# Swapping residues in a minibinder for a DUF1508 protein

Target, a DUF1508 domain-containing protein from Sporomusaceae (possibly one domain of it): MWELFDGDGFEEVYLTSGEWDVSTGKHRLKIRIVADRNNKHYYSISANHNERAPMQVSRRGYQSAEQALEQAVREIKLQYK

Starting binder, 77 residues: MNYELIIIMDIEVPPELYRALRRALRGVRTLEDVIRVAIRFLRRVARATGLDLTYSAVVSPGGIRIVVRRRRRRRHQ

Predicted starting complex, target first:
């Protein structure tokens, strides 16, 4: 799978391992957990339903999908209260 | 086809390349082959436009989403 993207031009490639729809009452959010080829895990939180927008992942990679999800939930609790 | 292929780009693409993409996808049955067809299409777009392109991809069980960007330029024309 990963080798299909080897070569010039593919700067970031992720596999999605989980997706959650979360509501805070005022906001409808989507959490995606993704992994890179080095088995580092990232989270993405989106309030935008625009399919044309690039997915933005966390600046840090985490050792597991669970750790990435825990951080995503923490960020939501701080920013979307 | 049982997979979703999404390619996001702000680039004018010759119509014949879209037709070729659609034809190539008609018999495709695996996600790996969808990805191969998509990569071939993107190489043709880069060639046809002369643009220096970069890509980011997110793969899921249901398909692939690719965002196409122009590589950062050293000098603007």
């Amino acid at each position: 799978m990963w080798e299909l993207f080897d070569g010039d031009g593919f700067e970031e490639v992720y596999l999605t391992s989980g997706e959650w729809d979360v509501s805070t009452g005022k906001h409808r959010l989507k959490i995606r957990i993704v992994a890179d080829r080095n088995n580092k895990h990232y989270y993405s939180i989106s309030a935008n339903h625009n399919e044309r927008a690039p997915m933005q992942v966390s600046r840090r990679g985490y050792q597991s999908a669970e750790q990435a999800l825990e951080q995503a939930v923490r960020e939501i609790k701080l920013q979307y209260k | 086809m049982n997979y979703e292929l999404i390619i996001i780009m702000d680039i004018e693409v010759p119509p014949e390349l879209y037709r070729a993409l659609r034809r190539a996808l008609r018999g495709v049955r695996t996600l790996e082959d969808v990805i191969r067809v998509a990569i071939r299409f993107l190489r043709r777009v880069a060639r046809a436009t002369g643009l220096d392109l970069t890509y980011s991809a997110v793969v899921s069980p249901g398909g692939i989403r690719i965002v196409v960007r122009r590589r950062r330029r050293r000098r603007h024309q």

The site combines a target strand, E12 to T16, a hydrophobic patch of L4, F5 and F10, and a stretch from E51 to M55. The binder's second strand pairs with the target backbone through Y55, A57 and V59. Its second helix covers the patch, while its first and third strands reach the E51 to M55 stretch.

All structures and binding effects here are computed, and however plausible, none has been measured. Each design is built on and compared with the current lead, initially the starting binder. Swapped positions always belong to the binder.

## Design 1: I to M at position 35, R to W at position 36

These helix swaps are predicted to weaken binding. M35 still touches target L4 and F5, and W36 still touches L4, but binder E32 loses target M1 and L4. Reshaped side chains may fit the patch less well, though neither swap is tested alone.

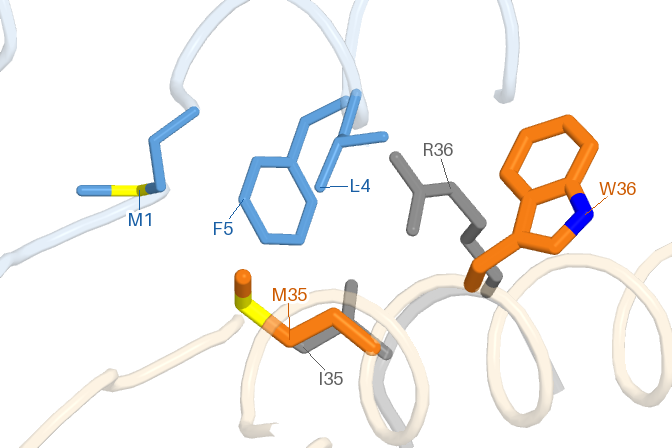
I to M at position 35 and R to W at position 36 beside target M1, L4 and F5, with old side chains gray, new ones orange and target residues blue. Each close-up shows one of several predicted models, with close polar atoms joined by dashes; a bond that most other predictions lack is treated as absent in the text.

## Design 2: V to I at position 58, I to T at position 64

Predicted binding is weaker with these strand swaps. I58 adds target Y14 to its M55 contact, but the smaller, polar T64 lets go of target F5. Polarity beside that aromatic ring may be the cost.

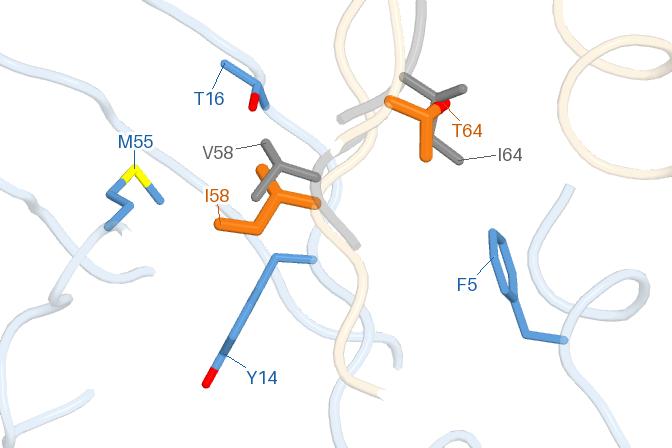
V to I at position 58 and I to T at position 64, with target F5, Y14 and M55.

## Design 3: I to F at position 35, R to Q at position 69

This pair is expected to reduce affinity sharply. F35 adds target M1 to L4 and F5, and Q69, on the third strand, settles against target P54. Added contacts do not explain the drop; possibly the helix has too little room for a ring.

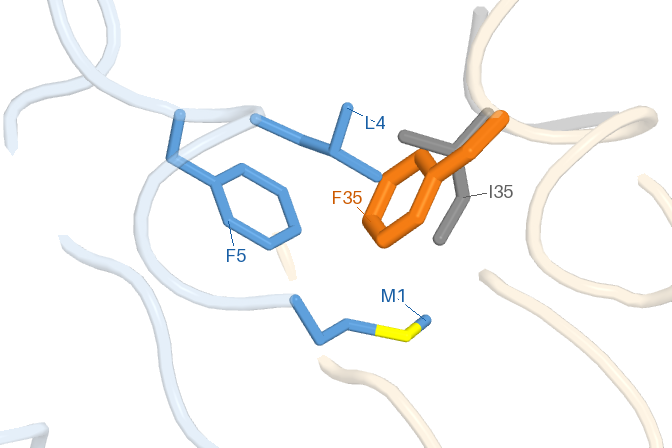
I to F at position 35, with target M1, L4 and F5.

## Design 4: L to V at position 42, L to A at position 53

Predicted binding is essentially unchanged. Before and after shortening, helix position 42 only grazes target F10 and strand position 53 only grazes target G9, so little is at stake.

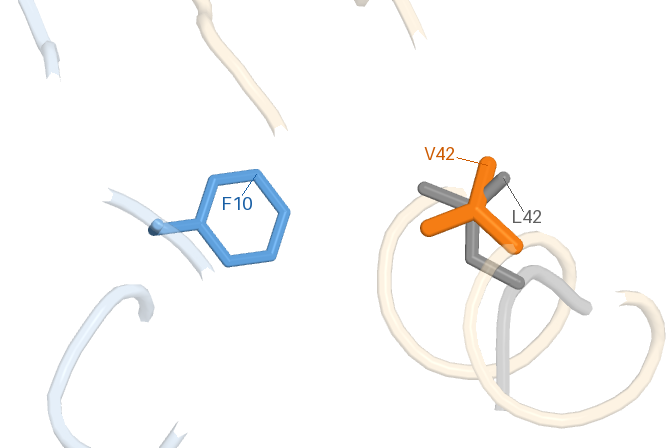
L to V at position 42, with target F10.

## Design 5: S to K at position 56, V to E at position 67

These strand swaps are predicted to strengthen binding. S56 hardly reached target E12, whereas the longer K56 lies against E12 and Y14 and hydrogen-bonds to the target M55 backbone. E67 keeps valine's contact with target P54 and also bonds to that backbone. Long side chains with polar tips seem to suit this area, though the credit cannot be divided. This becomes the current lead.

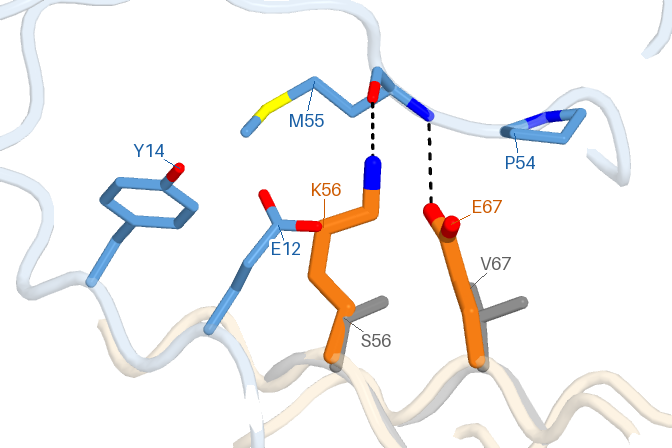
S to K at position 56 and V to E at position 67, with target E12, Y14, P54 and M55.

## Design 6: V to I at position 58, I to L at position 64

The calculation shows no clear preference. I58 stays on target M55 and L64 on target F5. Since design 2 also had I58, threonine looks the likelier liability there, although the lead has since changed.

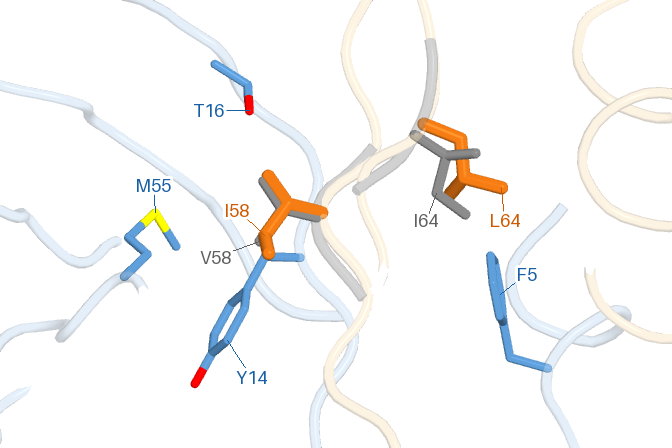
V to I at position 58 and I to L at position 64, with target F5, Y14 and M55.

## Design 7: T to V at position 54, H to N at position 76

Expected affinity holds steady. Valine matches threonine's shape and rests on target E11 likewise, suggesting the hydroxyl is dispensable. Position 76, in the tail, has no lasting target contact either way.

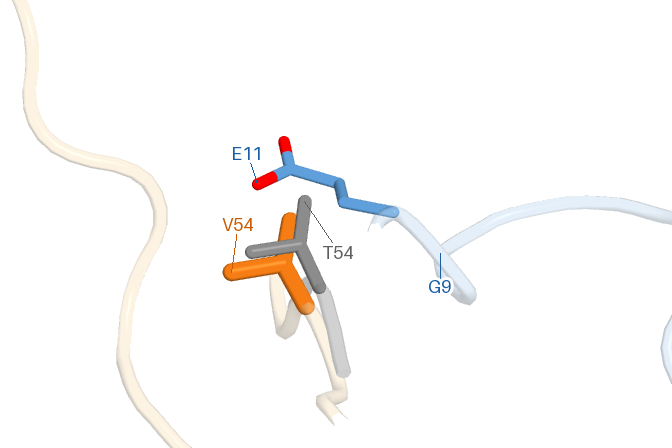
T to V at position 54, with target G9 and E11.

## Design 8: I to L at position 64, R to E at position 73

Predicted binding stays about level. Leucine again preserves the contact with target F5, and the charge reversal falls in the tail, which does not engage the target here.

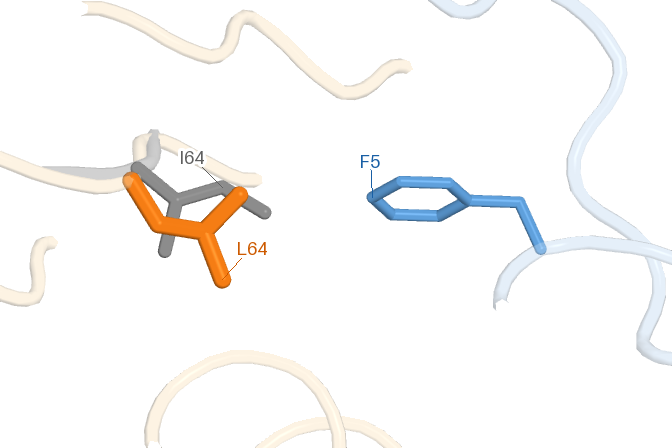
I to L at position 64, with target F5.

## Design 9: I to P at position 8, Y to L at position 55

The pair is neutral in the calculation. P8, on the first strand, gives up isoleucine's contact with target R52. L55 loses target D8 but keeps G9, F10 and the backbone hydrogen bonds to G9 and E11, so a ring appears unnecessary.

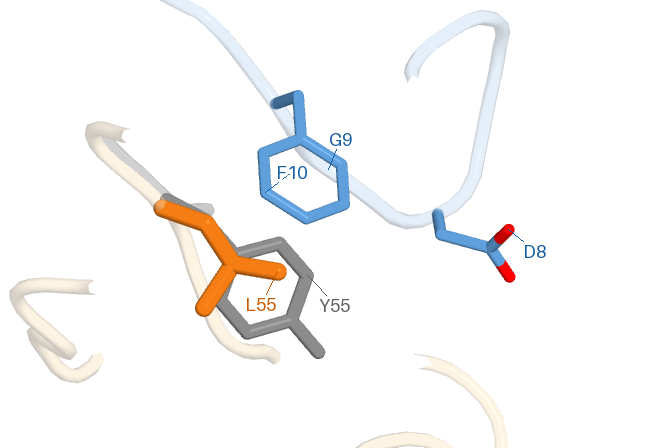
Y to L at position 55, with target D8, G9 and F10.

## Design 10: P to Q at position 61, I to V at position 64

Little changes in predicted binding. The loop loses a faint touch on target T16, and V64 no longer holds target F5. Losing F5 is therefore probably not enough to explain design 2.

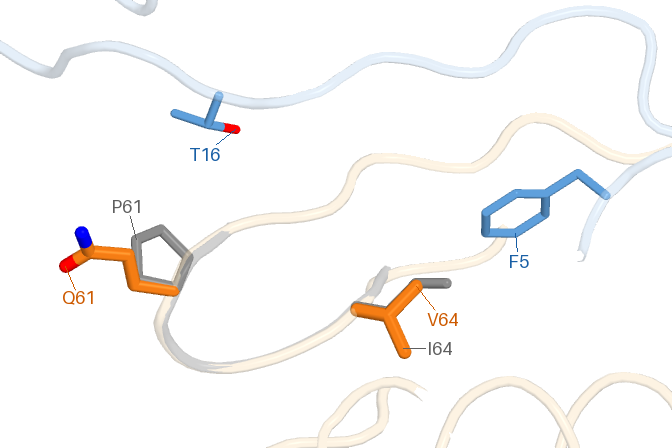
P to Q at position 61 and I to V at position 64, with target F5 and T16.

## Design 11: I to R at position 8, Y to M at position 55

These swaps are disfavored by the calculation. R8 only skims target R52, A53 and P54, while M55 of the binder keeps the same contacts as leucine did. Since proline at position 8 was tolerated, a positive charge near target R52 is a plausible, unisolated cause.

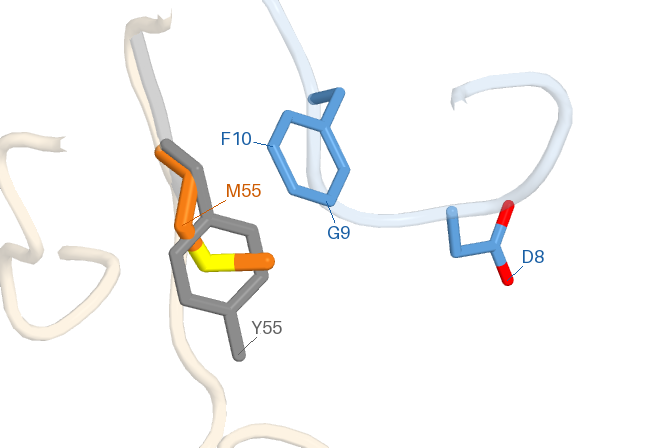
Y to M at position 55, with target D8, G9 and F10.

## Design 12: T to V at position 54, Y to F at position 55

Expected affinity is much the same. V54 stays on target E11, and F55 keeps the strand pairing and its contacts with target G9 and F10. Target D8 loses both the tyrosine contact and a salt bridge from binder R43, without evident cost.

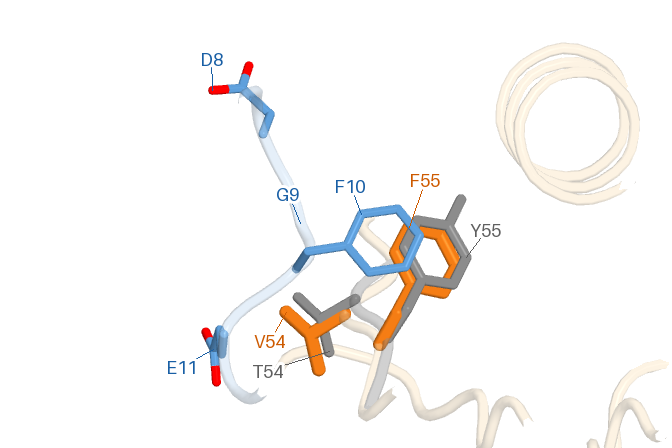
T to V at position 54 and Y to F at position 55, with target D8, G9, F10 and E11.

## Design 13: T to V at position 54, R to V at position 65

Predicted binding hardly moves. V54 behaves as before. On the third strand, V65 trades arginine's hydrogen bonds to the backbone of target E51 and A53 for contact with target M55. Binder K56 gains a salt bridge with target E12 while binder E67 loses its contacts, so the changes may cancel.

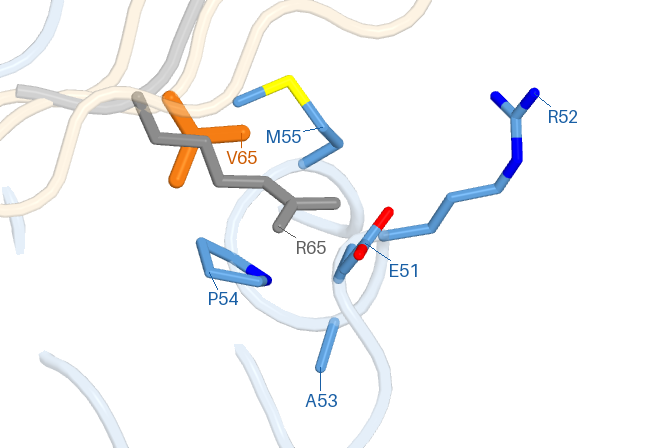
R to V at position 65, with target E51 to M55.

## Design 14: E to L at position 32, R to S at position 43

These helix swaps leave expected affinity about where it was. L32 keeps target M1 but loses L4, and S43 drops the salt bridge to target D8, which again seems expendable.

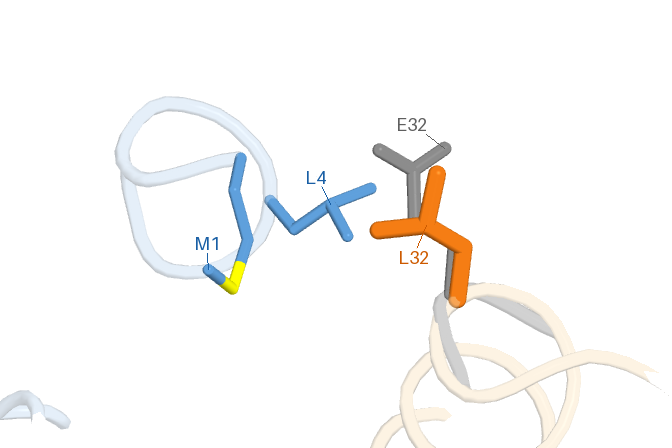
E to L at position 32, with target M1 and L4.

## Design 15: I to F at position 8, V to I at position 58

This pair is expected to enhance affinity. Where isoleucine touched only target R52, F8 spreads across E51, R52 and M55. I58 adds target Y14, and binder K56 gains a salt bridge to target E12, although binder R65 loses its backbone bonds. I58 brought no gain in earlier pairs, which points toward the broad ring at position 8, alone or with I58. This becomes the current lead.

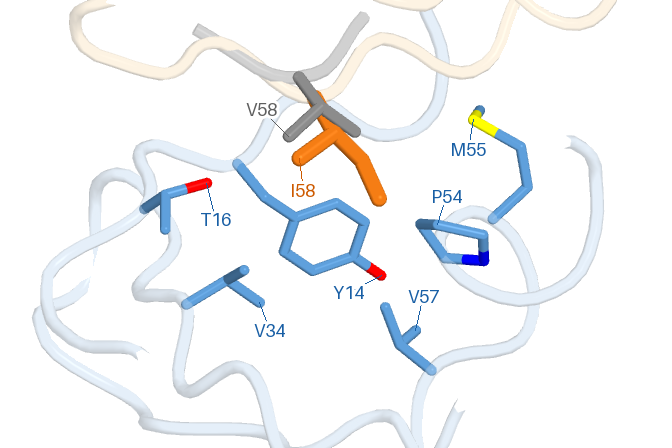
V to I at position 58, with target Y14, T16 and M55.

## Design 16: R to I at position 43, Y to V at position 55

Predicted binding is much weaker. I43 loses the salt bridge to target D8, a loss tolerated earlier. V55 keeps the backbone pairing and target F10 but, unlike L, M or F, loses target G9. Valine may be too short, though isoleucine could also contribute.

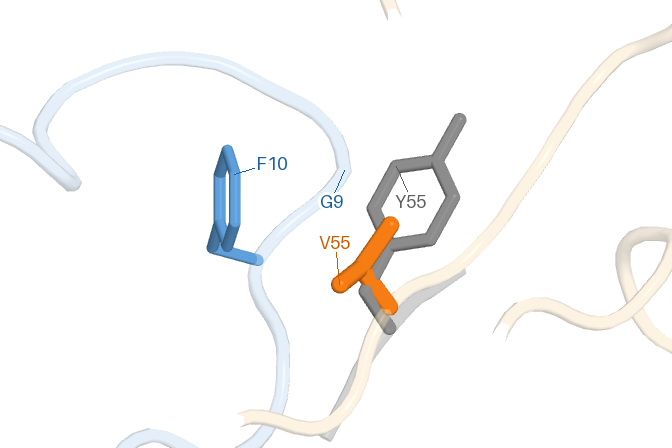
Y to V at position 55, with target G9 and F10.

## The final design

Design 15 is the best overall, with far stronger predicted binding than the start and a confidently modelled interface. It carries F8, K56, I58 and E67.

Final sequence: MNYELIIFMDIEVPPELYRALRRALRGVRTLEDVIRVAIRFLRRVARATGLDLTYKAIVSPGGIRIEVRRRRRRRHQ

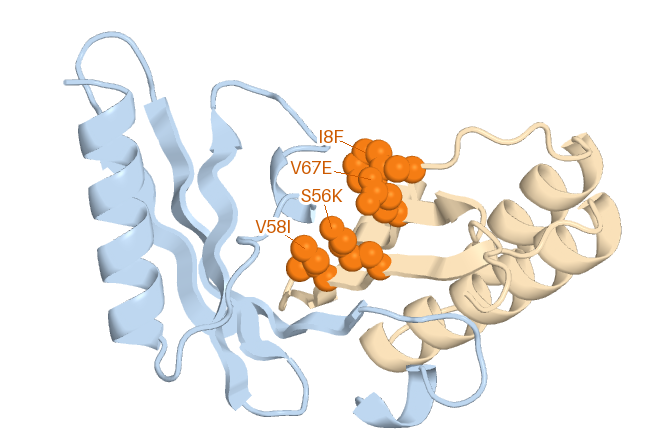
The final complex, with the target pale blue, the binder pale orange and side chains that differ from the start as orange spheres.

## What this target wants

The predictions favor a binder strand paired to the target through positions 55, 57 and 59, with helix residues I35, R36 and I39 covering target L4, F5 and F10. Position 55 suits a large hydrophobic side chain, such as Y, F or L, and position 64 accepts I, L or V.

The predicted gains cluster around target M55 and come in pairs: aromatic F8 with aliphatic I58, and long, charged K56 with E67. In the final model, K56 forms a salt bridge with target E12, and E67 forms one with target R52.

The calculations argue against M or F at position 35, R at 8, V at 55 and T at 64, though each was tested only alongside another swap.